# Minibinder mutations against a sensory rhodopsin transducer

How can a small, mostly helical protein grip a β-sheet where greasy side chains lie among polar and charged ones, bordered by a proline-rich loop? That is the problem posed by this site on the sensory rhodopsin transducer from Actinomycetes. All structures and binding effects here are computed, not measured.

Target sequence: MRHSPPGGDAAAGPGHRRWAFSAGWIPPESTGHEPEFTSRDVLCLLNAEAADACVEVTVHHAAREPVGPYRIRVGAGRVTHVRINDLIDPEAVPLGEPYGLCLVSDVPVVAQLAHLDSRRGGLSTAVTTGVPGD

Starting binder, 66 residues: SKYDGMSWEDLYAEIEPVVEEKGLTDEQAAQFGLTVYHIFLVAEEQGLSLEEVERQQREAVEAAAS

Computed backbone of the complex, before any changes:
Amino acid sequence: MRHSPPGGDAAAGPGHRRWAFSAGWIPPESTGHEPEFTSRDVLCLLNAEAADACVEVTVHHAAREPVGPYRIRVGAGRVTHVRINDLIDPEAVPLGEPYGLCLVSDVPVVAQLAHLDSRRGGLSTAVTTGVPGD
Amino acid sequence: SKYDGMSWEDLYAEIEPVVEEKGLTDEQAAQFGLTVYHIFLVAEEQGLSLEEVERQQREAVEAAAS
């Protein structure tokens, strides 16, 4: 028999309403076909709660003012992947430049940032856990 | 894809044996689940075994580890 996952009516669910990532960087070059071989950063979000979440993302740059909010919806009980490369409204995130993310959600979510690098004729990937805030 | 539309409930069912074996907290389980979901998607996208993707992830984490 399957156990119910954490979240929903749990006393303390696994998510947070605020997250930060400090090590964003999308390689400017890719060596293959979309999407399998495109270098990318992917924001991975889990909503373990019983209500839809609206996650607002602000992108912080080394040499210019923060840009945002980018709005992402995560359905109740769903896992969502969003390519950082696809965040274009209000503006695209530059390739090859370091950036940070600050997330604010109206419903607690769990957040990770995945890095996919295809510059060497294959794909390598690493996932980092965000720093939760209050 | 096989993982398109996967709910947290379905994902948790996939990782539950590890959660129980390792005694993971709810937050640890959710973080592990998100990492596993990423591995599933990459493996499917690249036509790689789950073992190969997991190995790549482990090596990248070890290279960056504190």

Each mutant is made from, and compared with, the incumbent, the best design so far. Residues belong to the binder unless assigned to the target.

1. Problem: Tyr12 in helix 1 lies against target Ser4, Pro5 and Pro6; Gln56 in helix 3 grazes target Leu123. Classify predicted binding after Y12N and Q56H as increased, decreased or unchanged. Solution: Decreased. His56 hydrogen-bonds to the target's Leu123 backbone, but Asn12 makes no lasting contact. Losing an aromatic ring against the prolines probably outweighs that gain.

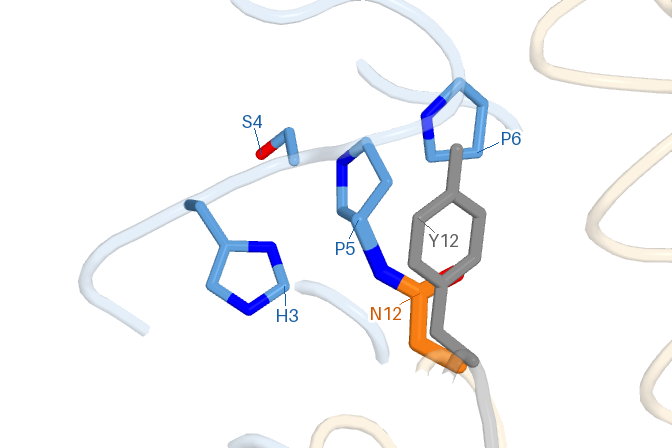
Y12N near target His3, Ser4, Pro5 and Pro6, with the old side chain gray, the new one orange and target residues blue. These views use one predicted model apiece and draw its polar contacts as dashes; the text follows the consensus of the predictions, so the two can differ.

2. Problem: In helix 2, Glu27 hydrogen-bonds to target His16, and Gln31 to target Gln112. How would E27R with Q31M change the interaction? Solution: It is predicted to weaken. Arg27 keeps its partner, while Met31 reaches target Trp19 but loses the side-chain hydrogen bond, the likelier cost.

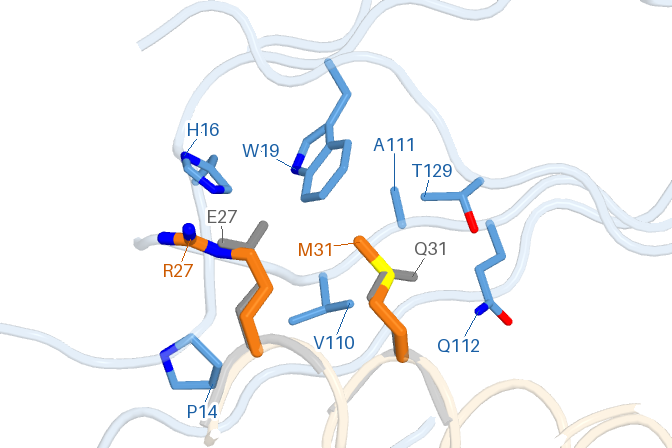
Q31M and E27R with target His16, Trp19, Val110 and Gln112.

3. Problem: In helix 1, Trp8 nestles among target Pro5, Pro6, Leu46, Ala48 and Gly77, and Glu16 hydrogen-bonds to target His3. True or false: W8V with E16S would favor binding. Solution: False; the prediction disfavors it. Val8 lets go of both prolines and Ser16 loses contact, probably loosening the target's N-terminal loop.

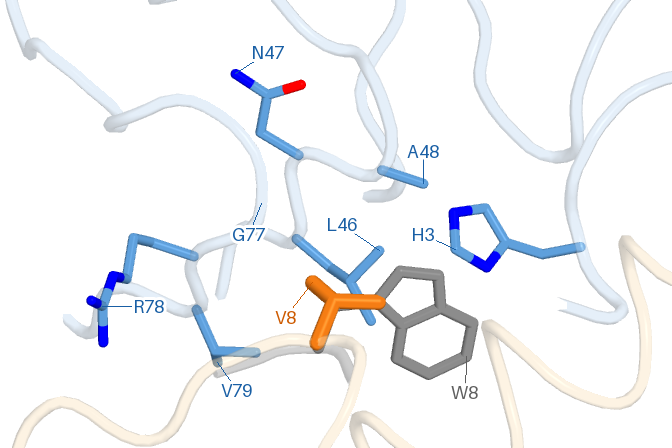
W8V with target Leu46, Ala48, Gly77 and Arg78.

4. Problem: Gln46 in helix 2 touches target Leu123 and hydrogen-bonds to the target's Glu36 backbone. Does Q46F reduce affinity? Solution: No, predicted affinity increases, and this mutant becomes the incumbent. Phe46 contacts target Glu36, Phe37, Leu116 and Leu123. Covering this largely hydrophobic patch apparently more than repays the lost hydrogen bond.

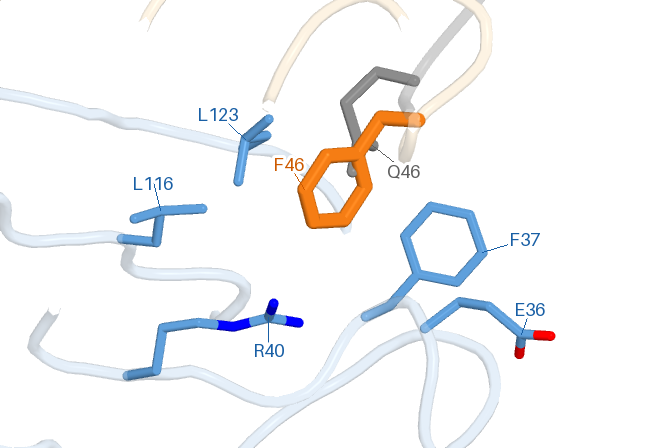
Q46F with target Glu36, Phe37, Leu116 and Leu123.

5. Problem: Tyr12 rests on target Pro5 and Pro6; His38 in helix 2 touches target Ala114, Leu116 and Val127 and hydrogen-bonds to target Thr125. Do Y12W and H38T make a better binder? Solution: No, it is predicted to be on par, so the incumbent stays. Trp12 adds target Arg2 and Ser4, while Thr38 keeps only target Val127. A gain and a loss may cancel.

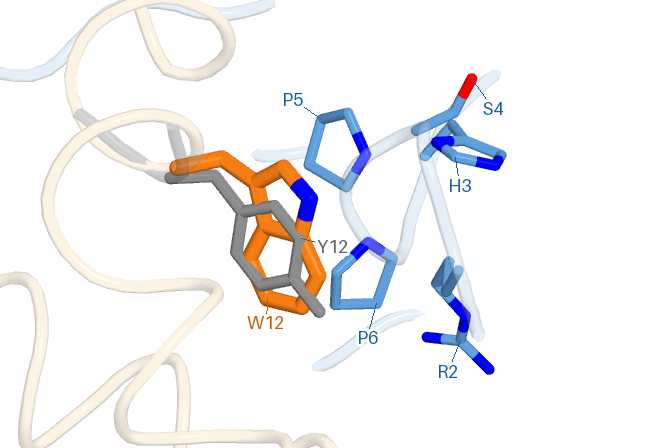
Y12W with target Arg2, Ser4, Pro5 and Pro6.

6. Problem: Ser7, in the binder's strand, skims target Gly77 and Arg78; Gln56 skims target Leu123 through Thr125. Is binding better, worse or the same with S7A and Q56R? Solution: Better, by prediction, and both are carried forward. Ala7 remains peripheral, while Arg56 hydrogen-bonds to the target's Leu123 backbone. That bond may help, although His56 also made it in a poorer mutant, and neither mutation is tested alone.

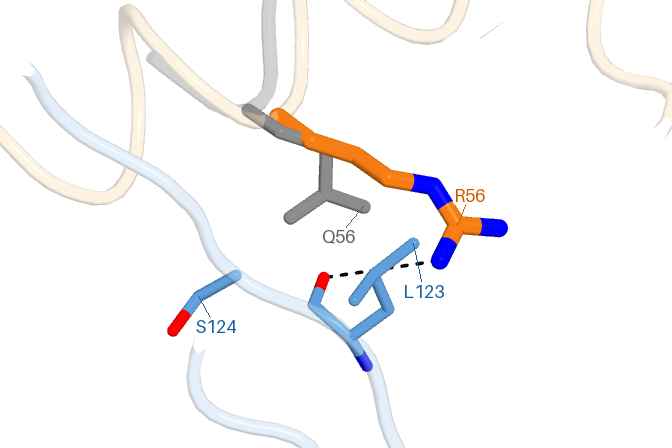
Q56R with target Leu123 and Ser124.

7. Problem: Ala7 brushes target Gly77 and Arg78; Asp26 in helix 2 touches target Pro6. Classify the effect of A7Q with D26I on binding. Solution: Predicted binding is greatly decreased. No reliable bound arrangement emerges, so contacts cannot explain why.

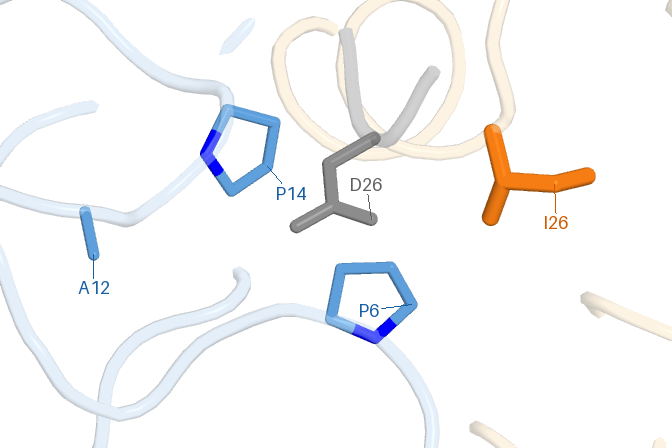
D26I, laid onto the incumbent's pose, with target Pro6, Ala12 and Pro14.

8. Problem: Tyr12 covers target Pro5 and Pro6, and Gln31 hydrogen-bonds to target Gln112. How would Y12S with Q31E change the interaction? Solution: It is expected to weaken sharply. The binder cannot be placed with confidence; removing a ring and partly burying a charge are both plausible causes.

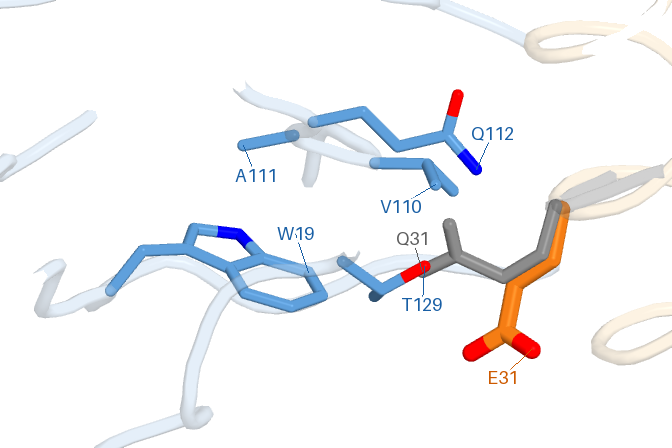
Q31E with target Trp19, Val110, Gln112 and Thr129.

9. Problem: Trp8 bridges the target's proline-rich loop and sheet; Ala30 in helix 2 meets target Pro14 and Val110. True or false: W8I with A30Y would favor binding. Solution: False; modelled binding is strongly disfavored, and the pose is uncertain. Isoleucine cannot make tryptophan's hydrogen bond to the target's Pro6 backbone, and tyrosine may crowd alanine's space.

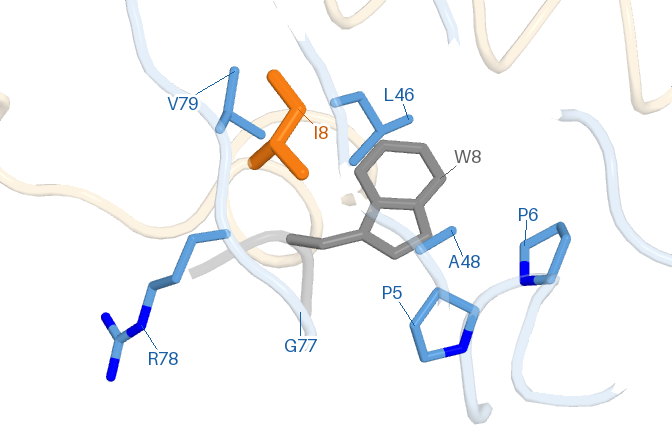
W8I, laid onto the incumbent's pose, with target Pro5, Pro6, Leu46 and Val79.

10. Problem: Tyr12 sits on target Pro5 and Pro6; Gln57 in helix 3 touches target Thr125. Does Y12W with Q57M reduce affinity? Solution: No, computed affinity increases, and both join the incumbent. Trp12 adds target Ser4 and a hydrogen bond to the target's His3 backbone, while Met57 has no stable contact. The larger ring probably helps, perhaps masked earlier by H38T, though Met57 could contribute indirectly.

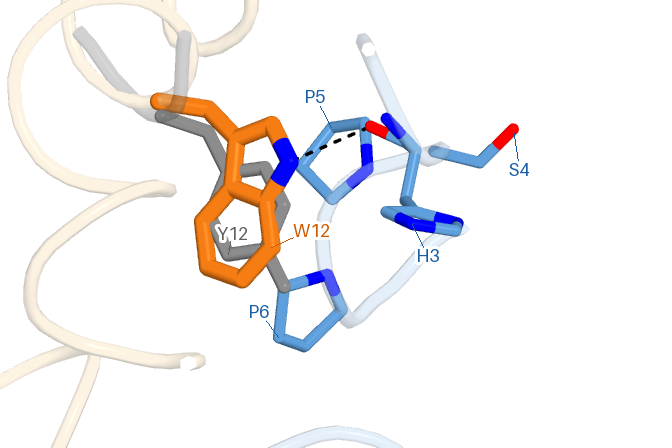
Y12W with target His3, Ser4, Pro5 and Pro6.

11. Problem: Glu45 in helix 2 forms a salt bridge with target Arg40. Is the E45R mutant a better binder than the incumbent? Solution: No, it is predicted to be poorer. Arg45 puts a positive charge beside that arginine, presumably turning attraction into repulsion.

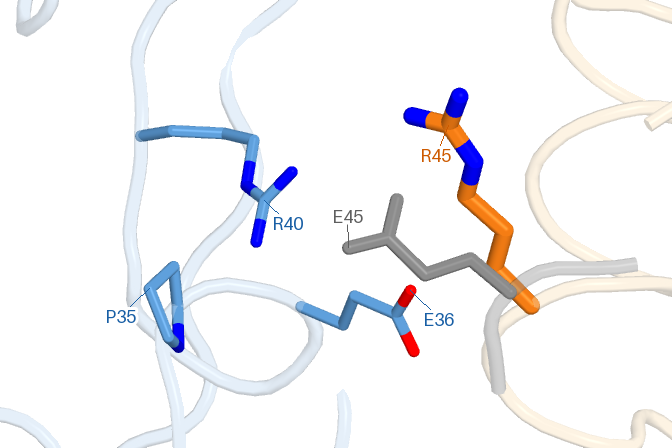
E45R with target Pro35, Glu36 and Arg40.

12. Problem: Met6 pairs its backbone with target Val79; Phe46 contacts target Glu36, Phe37, Arg40, Leu116 and Leu123. Is binding better, worse or the same with M6R and F46L? Solution: Far worse, by prediction. Arg6 preserves the pairing, but Leu46 misses target Arg40 and Leu116. An underfilled patch is a likely cost, and the new charge may add another.

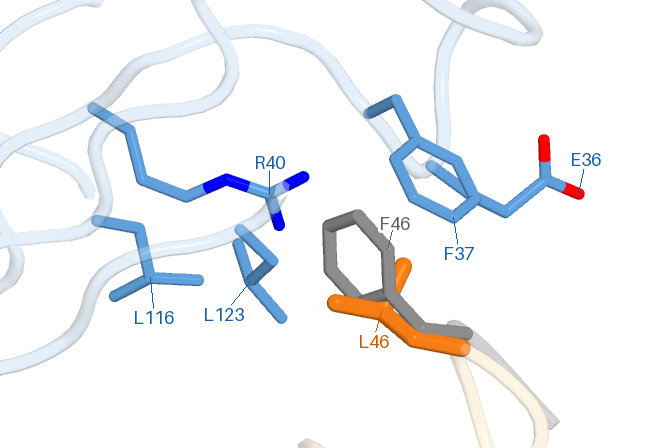
F46L with target Phe37, Arg40, Leu116 and Leu123.

13. Problem: Tyr3, in a loop, just reaches target Val79 and His81; Asp10 in helix 1 grazes target Arg2. Classify the effect of Y3N with D10Y on binding. Solution: Predicted binding is greatly decreased. Asn3 touches target His81, Tyr10 finds no steady partner, and Trp8 and Leu11 leave target Val79. These shifts do not readily explain so large a drop.

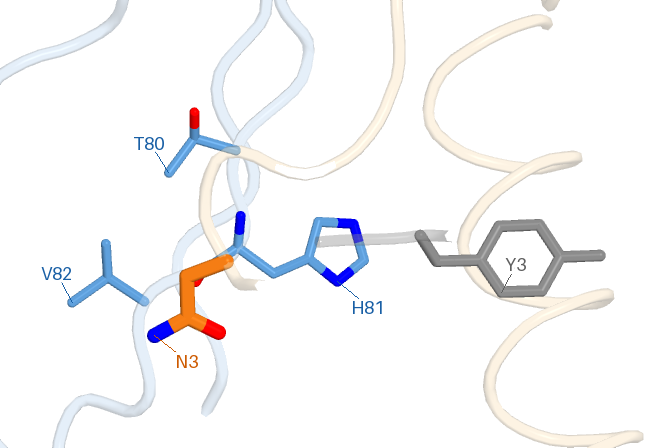
Y3N, with the old binder laid onto the new pose, near target Thr80, His81 and Val82.

14. Problem: Gln31 hydrogen-bonds to target Ala111 and Gln112; Tyr37, also in helix 2, covers target Cys44, Val79, Thr80 and His81. How would Q31F with Y37Q change the interaction? Solution: It is predicted to weaken greatly. Phe31 gains target Trp19 but forfeits the side-chain hydrogen bonds. Gln37 bonds to target His81 but leaves target Cys44 and Thr80. Either exchange could be costly.

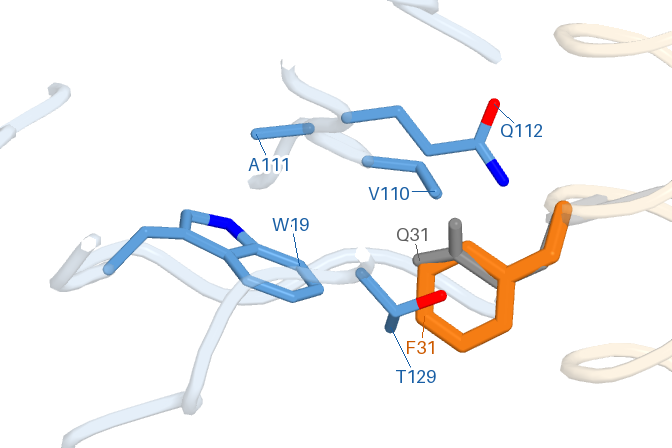
Q31F with target Trp19, Val110, Ala111 and Gln112.

15. Problem: In helix 2, Leu34 sits among target Cys44, Leu46 and Val110 through Gln112, and Leu41 leans on target His81. True or false: L34I with L41E would favor binding. Solution: False; computed binding is disfavored. Ile34 loses target Ala111, while Glu41 gains a hydrogen bond to the histidine. Isoleucine's branching may fit less well, or the carboxylate may be costly to dehydrate.

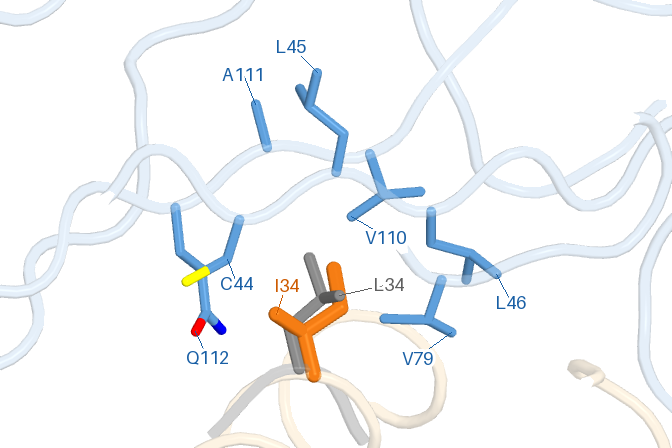
L34I with target Cys44, Leu46, Val110 and Ala111.

16. Problem: Trp8 spans the target's loop and sheet; Thr35 in helix 2 hydrogen-bonds to target Gln112. Does W8V with T35V reduce affinity? Solution: Yes, predicted affinity falls steeply. Without a trustworthy pose, the missing indole ring and hydroxyl are only suspects.

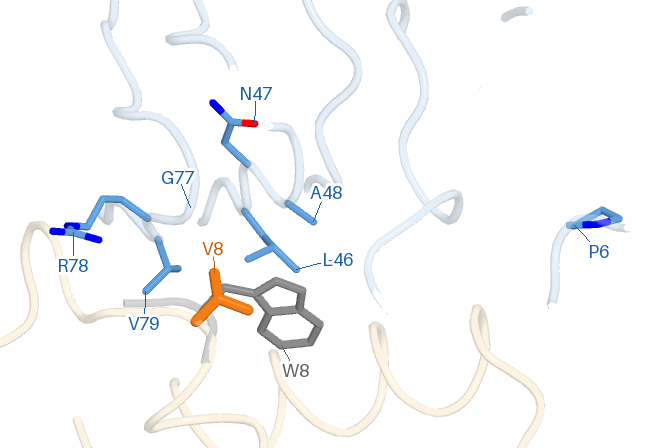
W8V with target Pro6, Leu46, Ala48 and Val79.

17. Problem: Glu16 touches target His3; Tyr37 covers target Cys44 and Val79 through His81. Do E16M and Y37M make a better binder? Solution: No, the prediction is a poorer one. Met16 shifts to target Met1 and Arg2, and Met37 loses target Cys44 and Thr80. Gln37 lost the same contacts, suggesting that the ring's breadth matters.

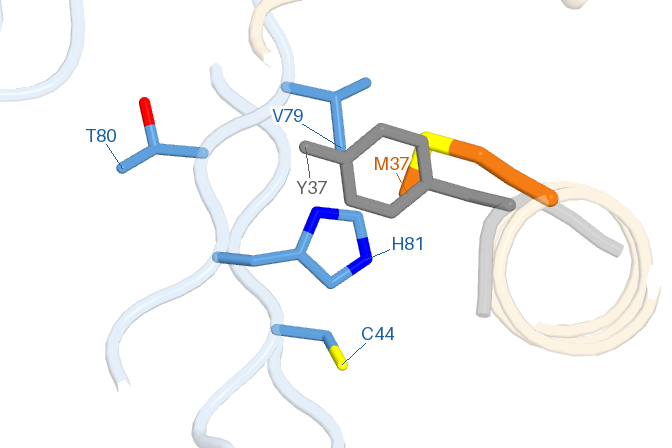
Y37M with target Cys44, Val79, Thr80 and His81.

The best design overall carries S7A, Y12W, Q46F, Q56R and Q57M, and is predicted to bind far better than the start.

Its sequence: SKYDGMAWEDLWAEIEPVVEEKGLTDEQAAQFGLTVYHIFLVAEEFGLSLEEVERRMREAVEAAAS

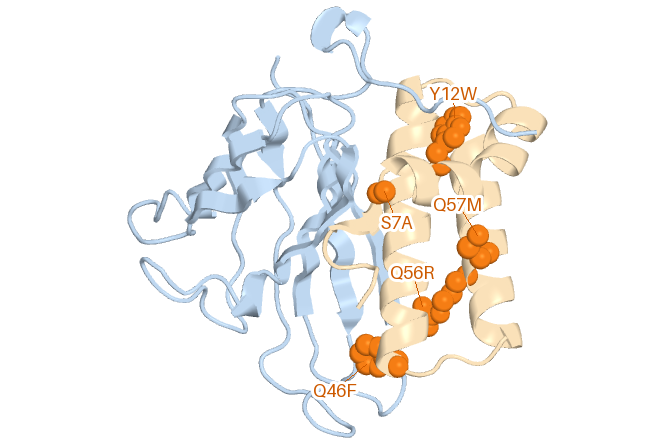
The final complex, target pale blue and binder pale orange, with side chains that differ from the start as orange spheres.

The predictions favor broad aromatic rings: Trp8 and Trp12 against the target's prolines, Tyr37 on its sheet, and Phe46 against target Phe37, Leu116 and Leu123. Between them, Leu34 supplies hydrophobic bulk, while neutral, polar Gln31 and Thr35 hydrogen-bond to target Gln112. At the edges, the binder's strand pairs with target Val79, acidic Glu45 meets target Arg40, and Arg56 bonds to the target's Leu123 backbone.

Only positions 45 and 46 are tested singly, so the other preferences are less certain. The predictions argue against shrinking the rings, replacing the amide of Gln31 with a greasy or charged group, and placing positive charge beside target Arg40.